The target is AseR, a helix-turn-helix transcriptional repressor. Its site is a largely helical surface, where a nonpolar patch formed by the two ends of the chain is bordered by polar and charged side chains.

Target sequence: MQPVTFFKALSDPTRLKLIIEISAHDCICVCDLIEKLEQPQPTISRHLSHLRKAGLVTSERKGTWMWYAIAPDLPQWCAETISHIELKDV

Starting binder, a 66-residue minibinder: RSAAYRLLARKFFSLLNEFASVAGGGSPSELPAIFARNAKRLIFYIQKAKRLAGLSDGEEISEDDQ

Folding the sequences together gives this model.
Amino acid sequence: MQPVTFFKALSDPTRLKLIIEISAHDCICVCDLIEKLEQPQPTISRHLSHLRKAGLVTSERKGTWMWYAIAPDLPQWCAETISHIELKDV
Amino acid sequence: RSAAYRLLARKFFSLLNEFASVAGGGSPSELPAIFARNAKRLIFYIQKAKRLAGLSDGEEISEDDQ
């Protein structure tokens, strides 16, 4: 993971909130993320796509919905940075 | 692009490059604290620059805009 790619992906308040919510679960449905962030589905989907393309999250279809988890192959410095993000930092 | 936009873009990418330098310089364990101290400023620069340029949440500013 290139550091610029990682931190640029975190340079949005919606993407930070998404990372916080996703990191709090083994995996989480996009439907729950939309509900928790109270934002339109197209907005959430665009930010999730950015996080996935940057390598911060993985996605899997389980039945009707897409499910998201923190990428298991993140370098430790990435995982530690994510673990220290708090809502007060948004 | 306005002068205000270019200044904010420059500040945003300068801060990103500082993070990359810390990671590349062999001190990546410091990155969580450095990011936590600078996250609000980083977001302010990019959000303000996007607003000045009329960009939406999903659009990105370019390094060429500095």
């Amino acid at each position: 993971m290139q550091p610029v790619t990682f931190f640029k992906a975190l340079s949005d308040p919606t993407r930070l909130k998404l990372i916080i919510e996703i990191s709090a679960h083994d995996c989480i449905c996009v439907c729950d993320l939309i509900e928790k962030l109270e934002q339109p589905q197209p907005t959430i989907s665009r930010h999730l796509s950015h996080l996935r393309k940057a390598g911060l999250v993985t996605s899997e279809r389980k039945g009707t919905w897409m499910w998201y988890a923190i990428a298991p192959d993140l370098p430790q410095w990435c995982a530690e940075t994510i673990s220290h993000i708090e809502l007060k930092d948004v | 692009r306005s002068a205000a936009y270019r200044l904010l873009a420059r500040k945003f990418f300068s801060l990103l490059n500082e993070f990359a330098s810390v990671a590349g310089g062999g001190s990546p364990s410091e990155l969580p604290a450095i990011f936590a101290r600078n996250a609000k400023r980083l977001i302010f620069y990019i959000q303000k620059a996007k607003r000045l340029a009329g960009l939406s949440d999903g659009e990105e500013i370019s390094e060429d805009d500095q």

All structures and binding changes described here come from a computer model's assessment of each variant, and none is measured.

At the start, the binder's first helix lies along target Pro3, Phe7, Lys8 and Ser11. Its second helix covers the nonpolar patch, including target Phe7, Leu10, Leu16, Trp77 and Ile85, and the loop after it reaches target His50. This design is the first running best.

Comparing Phe19Leu with the running best places the mutant above it in predicted binding. Leucine, in the binder's first helix, rests against target Phe7 as the phenylalanine did. Nearby, binder Ala20 gains a contact with target Val4, while binder Ile46 loses one with target Ser11. The smaller side chain may let the helix settle more comfortably against the target. Leu19 is carried forward.

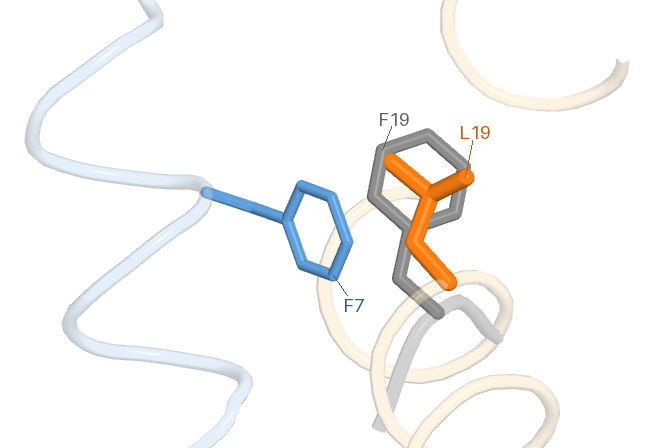
Phe19Leu beside target Phe7, with the old side chain in gray, the new one in orange and the target residue in blue. Dashes in these pictures mark polar contacts in a single prediction; the text goes by what most predictions agree on, which may be fewer bonds.

Ala23Leu leaves the design a weaker binder in the model. This first-helix position touches target Pro3 and Trp77 with either side chain, so the added bulk finds no new partner, and binder Ala20 loses target Val4. Leucine may prop the end of the helix away from the surface.

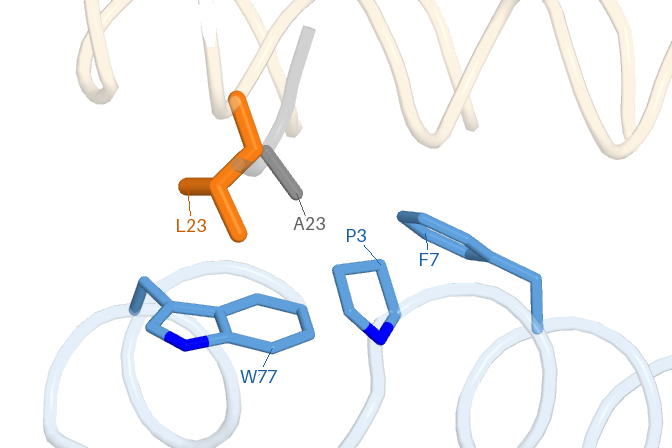
Ala23Leu with target Pro3, Phe7 and Trp77.

With Gly58Tyr included, the binder is expected to fall far short of the running best. Gly58, in the loop after the second helix, only grazes target Arg46. The model cannot place the mutant reliably, so there are no new contacts to read. The loop may need glycine's small size or its unusual backbone freedom.

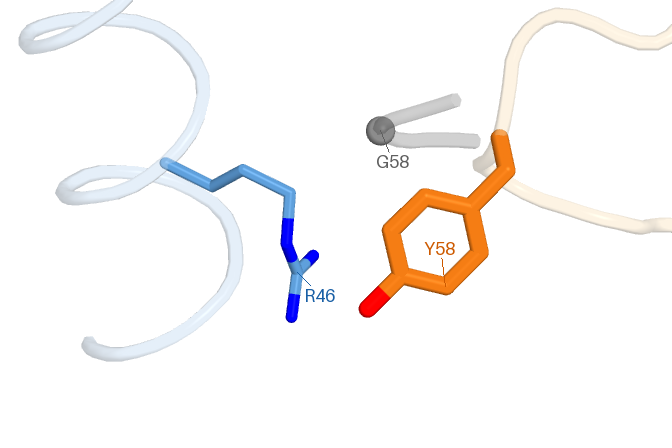
Gly58Tyr near target Arg46, with the mutant laid onto the earlier design's pose.

The prediction for Ala23Ser puts it below the running best. Serine exchanges alanine's contacts with target Pro3 and Trp77 for one with target Phe7, and a new salt bridge from binder Glu60 to target Arg15 does not compensate. Since leucine also loses here, the position seems to suit a side chain that is both small and nonpolar.

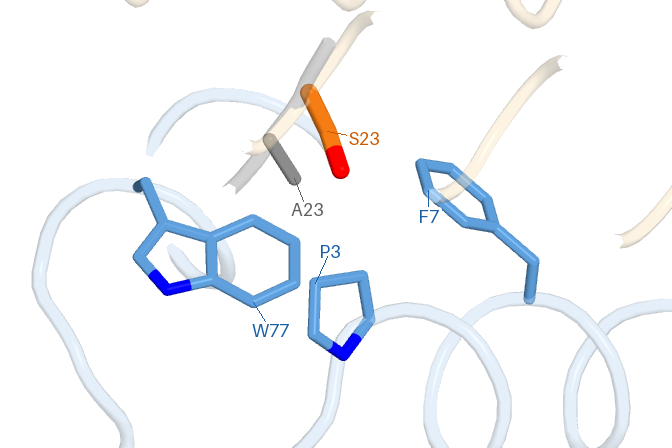
Ala23Ser with target Pro3, Phe7 and Trp77.

Ala36Arg/Glu60Gln makes for a much weaker predicted binder. Beforehand, Ala36 in the second helix just brushes target Asp89, and Glu60 in the loop lies against target His50 and hydrogen-bonds to it. The mutant has no dependable modelled arrangement on the target. Both replacements make the binder's charge more positive, but the loss cannot be assigned to either one.

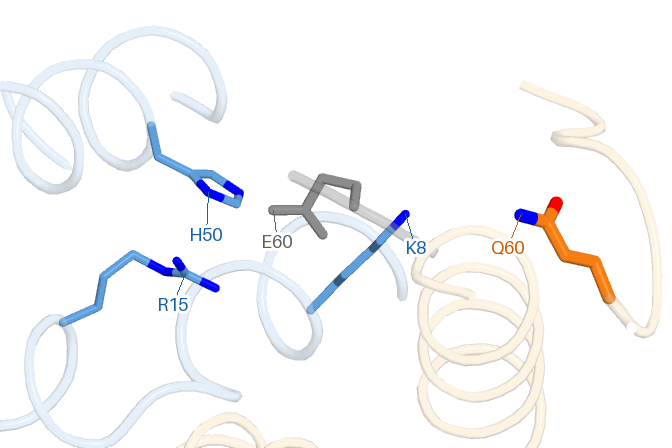
Glu60Gln with target Lys8, Arg15 and His50, the mutant laid onto the earlier design's pose.

As long as Lys40Asn is included, the binder is predicted to underperform the running best. Lys40 extends from the second helix to lie against target Asp89, which the shorter asparagine hardly reaches. Length and positive charge probably both help beside this acidic residue.

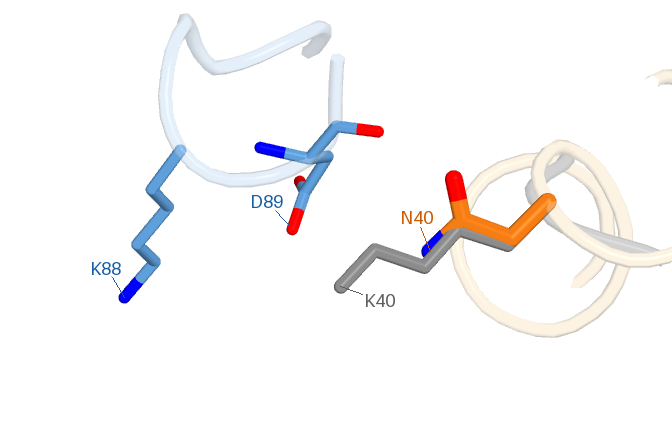
Lys40Asn with target Lys88 and Asp89.

Modelling Ile43Leu against the target places it below the running best. This second-helix residue keeps its contacts with target Ser11, Asp12 and Pro13 and adds target Leu16, while binder Glu60 forms a salt bridge with target Arg15. These contacts do not explain the loss, though isoleucine's branching close to the backbone may fit the surface better.

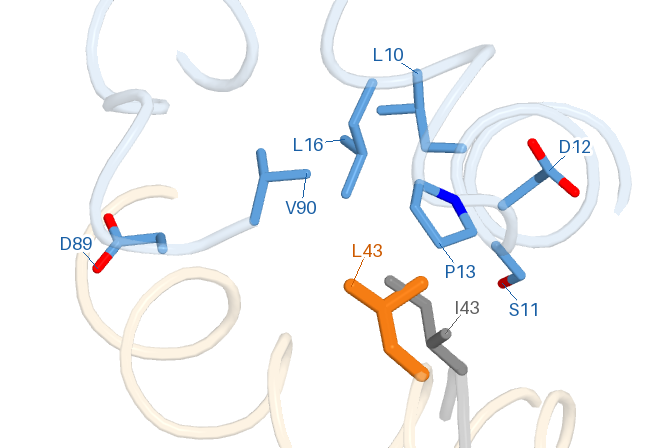
Ile43Leu among target Leu10, Ser11, Asp12, Pro13, Leu16, Asp89 and Val90.

Ser14Asp/Leu19Phe leaves the binder weaker by prediction. Position 14 of the first helix has no lasting target contact as either residue. Restored Phe19 still meets target Phe7, but binder Ala20 loses target Val4. Undoing the earlier gain at position 19 could account for the result, and the effect of aspartate alone is unknown.

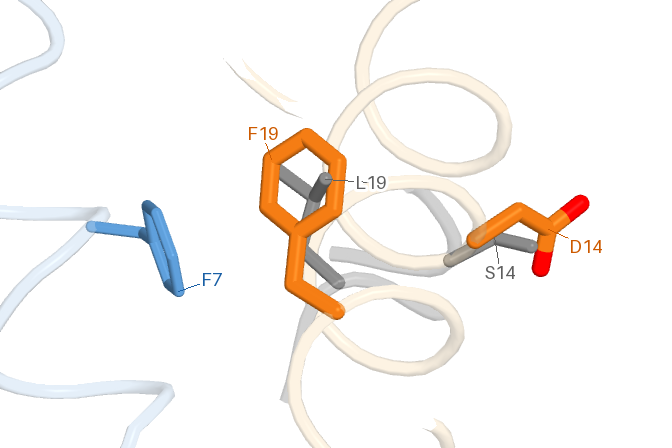
Leu19Phe and Ser14Asp, shown with target Phe7.

With Phe12Tyr in place, the binder is predicted to outbind the running best by a wide margin. Phenylalanine at this first-helix position touches target Lys8 and Ser11, and tyrosine keeps only Ser11. Binder Lys40 picks up target Val90 and binder Ile46 regains target Ser11. Meanwhile binder Ala20 loses target Val4, and binder Glu60 loses its hydrogen bond to target His50. A ring bearing a hydroxyl may suit this polar border better, although it makes no hydrogen bond to the target in this mutant and the contacts do not explain so large a gain. Tyr12 joins Leu19 in the running best.

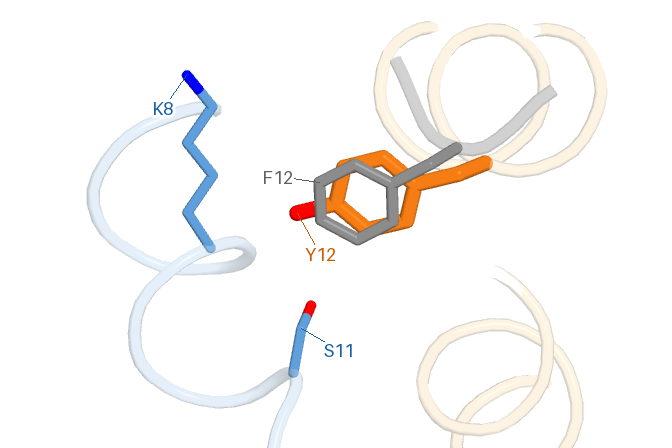
Phe12Tyr with target Lys8 and Ser11.

The model ranks Leu16Val/Ala36Lys above the running best. In the first helix, Leu16 touches target Val4, Phe7 and Lys8, whereas valine reaches only Val4. In the second, Ala36 scarcely meets target His84 and Asp89, whereas lysine lies against both, hydrogen-bonds to the His84 backbone and forms salt bridges with target Glu86 and Asp89. Binder Tyr12 also gains a hydrogen bond to target Ser11, and binder Phe13 meets target Lys8. A positive charge between two acidic residues is a plausible source of the gain, but neither replacement is tested alone. Both are carried forward.

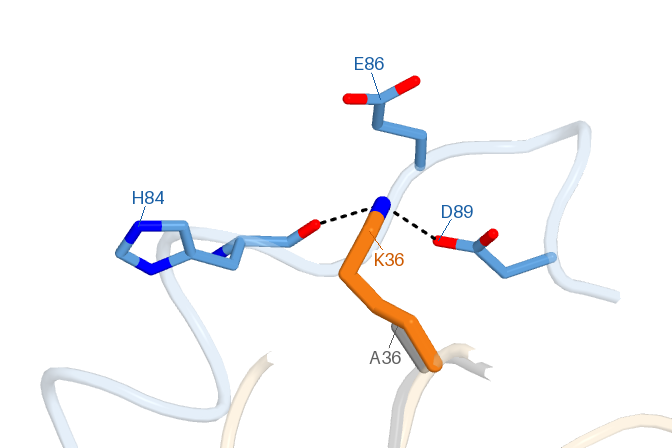
Ala36Lys with target His84, Glu86 and Asp89.

Leu42Ser leaves a far weaker binder in the prediction. Leu42, in the second helix, sits against target Ser11, and serine all but loses that contact. Binder Lys40 lets go of target Val90, and binder Lys50 comes close to the like charge of target Arg15. Binder Glu60 gains a salt bridge to that arginine and a hydrogen bond to target His50, to no avail. Such scattered changes suggest that leucine helps hold the binder's helices in position.

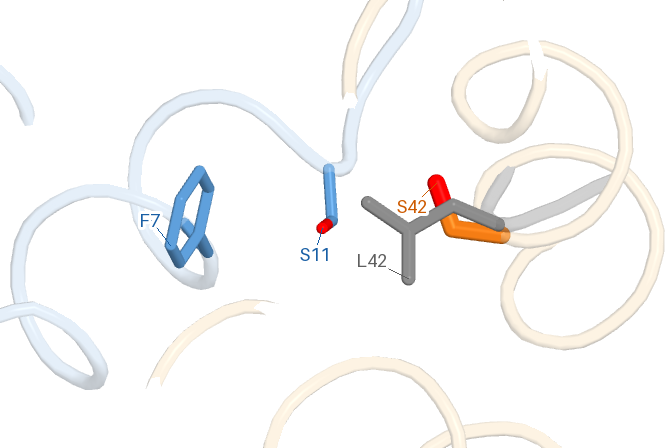
Leu42Ser with target Phe7 and Ser11.

With Leu31Val included, the binder is expected to track the running best closely. Either side chain at this second-helix position meets target Phe7 and Trp77, and in the mutant binder Ala23 and Pro28 gain contacts with those two rings, respectively. Against that, target Ser11 loses its hydrogen bond from binder Tyr12 and its contact with binder Leu42, and binder Lys36 no longer rests on target His84. The changes appear to cancel, and Leu31 stays.

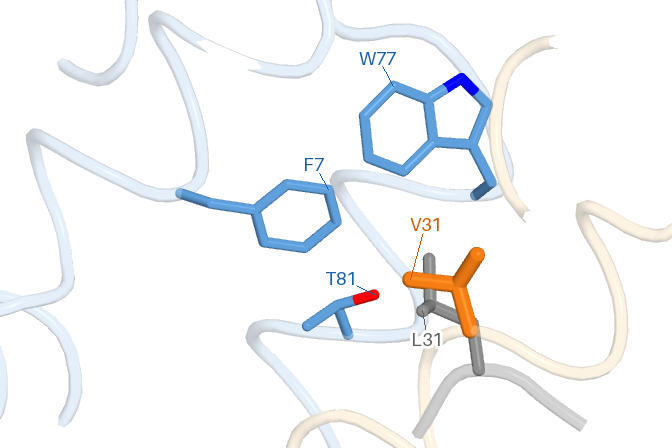
Leu31Val with target Phe7, Trp77 and Thr81.

Modelling Leu8Tyr puts it about level with the running best. Neither side chain at this first-helix position keeps up any contact with the target, which probably explains why the larger ring matters so little. It is not kept.

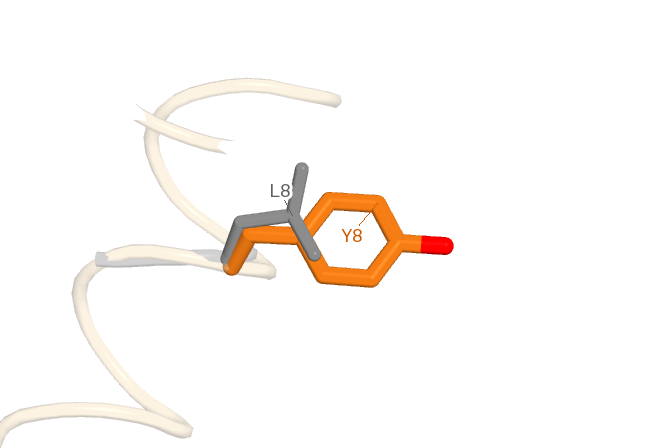
Leu8Tyr, with no target residue near enough to draw.

Glu63Trp makes the design a weaker predicted binder. The position lies in the binder's tail and has no persistent target contact before or after. The one change at the interface is that binder Phe13 loses target Lys8, and the contacts do not show how a replacement in the tail would cause this.

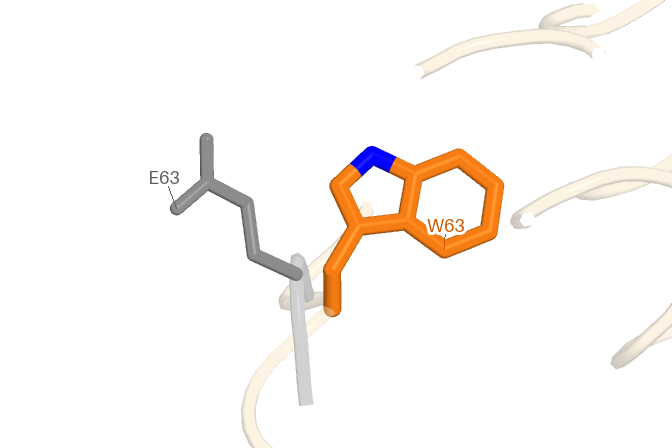
Glu63Trp, with the old binder laid onto the new pose and no target residue near enough to draw.

When Asn17Tyr is included, the binder is predicted to roughly match the running best. Asparagine in the first helix only skims target Val4, and tyrosine makes full contact with it. Covering more of this edge of the site evidently brings little, and Asn17 stays.

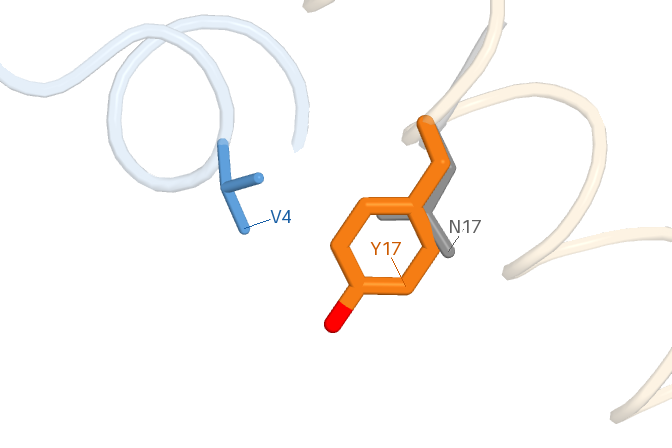
Asn17Tyr with target Val4.

The prediction for Asp57Arg places it far below the running best. In the binder's loop, Asp57 forms a salt bridge with target Arg46 and a hydrogen bond with target His47, despite lying near the like charge of target Asp12. With arginine, the model finds no trustworthy placement for the binder. Reversing the charge probably turns attraction to target Arg46 into repulsion, outweighing any relief near Asp12.

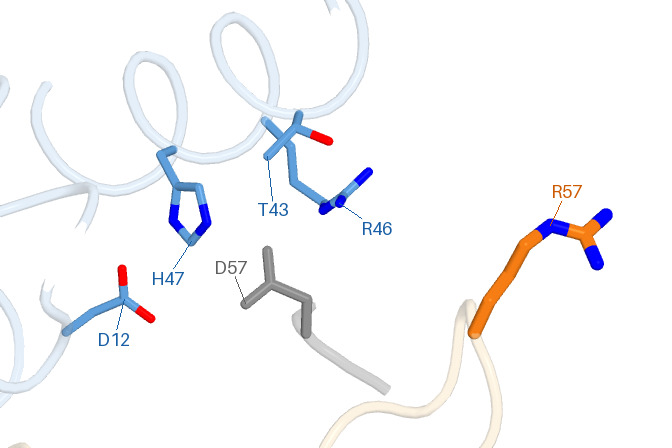
Asp57Arg with target Asp12, Thr43, Arg46 and His47, the mutant laid onto the earlier design's pose.

Phe35Val/Gly58Ala leaves the binder far weaker in the model. From the second helix, Phe35 spans target Phe7, Leu10, Leu16, Thr81 and Ile85, and valine falls short of both leucines. In the loop, Ala58 makes fuller contact with target Arg46 than glycine does. Binder Glu60 gains a hydrogen bond to target His50, and binder Lys40 loses target Val90. An underfilled nonpolar pocket is a likely cause, but the other mutant lacking Gly58 also fares very badly, so either replacement or both may be responsible.

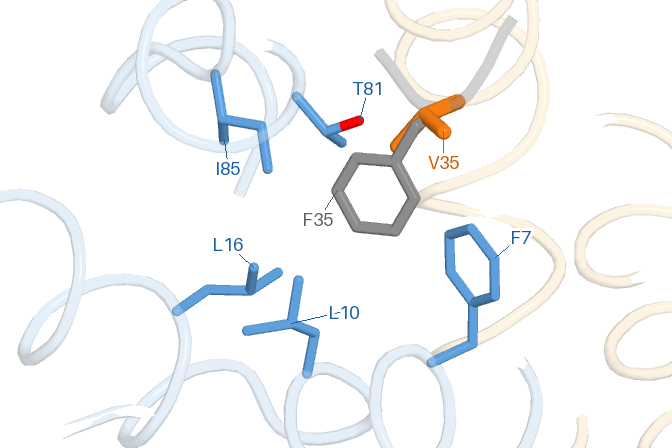
Phe35Val with target Phe7, Leu10, Leu16, Thr81 and Ile85.

The best design overall is Phe12Tyr/Leu16Val/Phe19Leu/Ala36Lys. It is predicted to bind far better than the start, and its interface is modelled with confidence.

Final sequence: RSAAYRLLARKYFSLVNELASVAGGGSPSELPAIFKRNAKRLIFYIQKAKRLAGLSDGEEISEDDQ

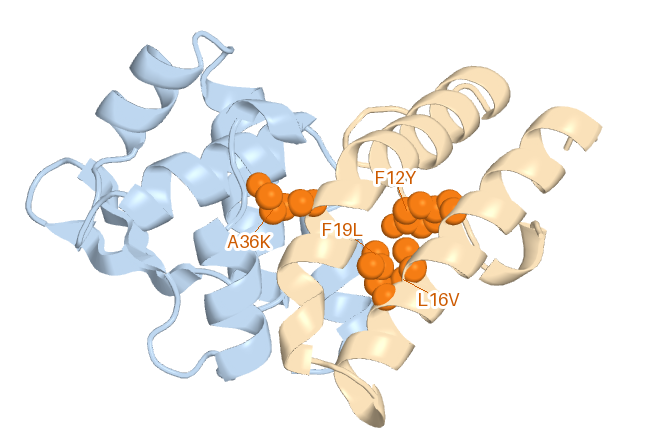
The whole final complex, with the target in pale blue, the binder in pale orange and the side chains that differ from the start as orange spheres.

Against AseR, the predictions favor a closely fitted nonpolar center. Binder Phe35 fills the pocket lined by target Phe7, Leu10, Leu16 and Ile85, though it is never replaced alone. Around it, the binder does best with leucine over phenylalanine at 19, alanine at 23, leucine over serine at 42 and isoleucine over leucine at 43, while 31 accepts leucine or valine. Beside target Ser11, tyrosine at binder position 12 gives the largest predicted gain.

At the rim, the predictions favor complementary charges: binder Lys40 beside target Asp89, binder Asp57 facing target Arg46 and His47, and binder Lys36, tested only together with Val16, reaching target Glu86 and Asp89. They argue against a bulky or polar residue at binder position 23, a positive charge at 57, tryptophan at 63 and replacing Gly58. Tyrosine at the binder's outlying positions 8 and 17 is tolerated but brings no predicted benefit.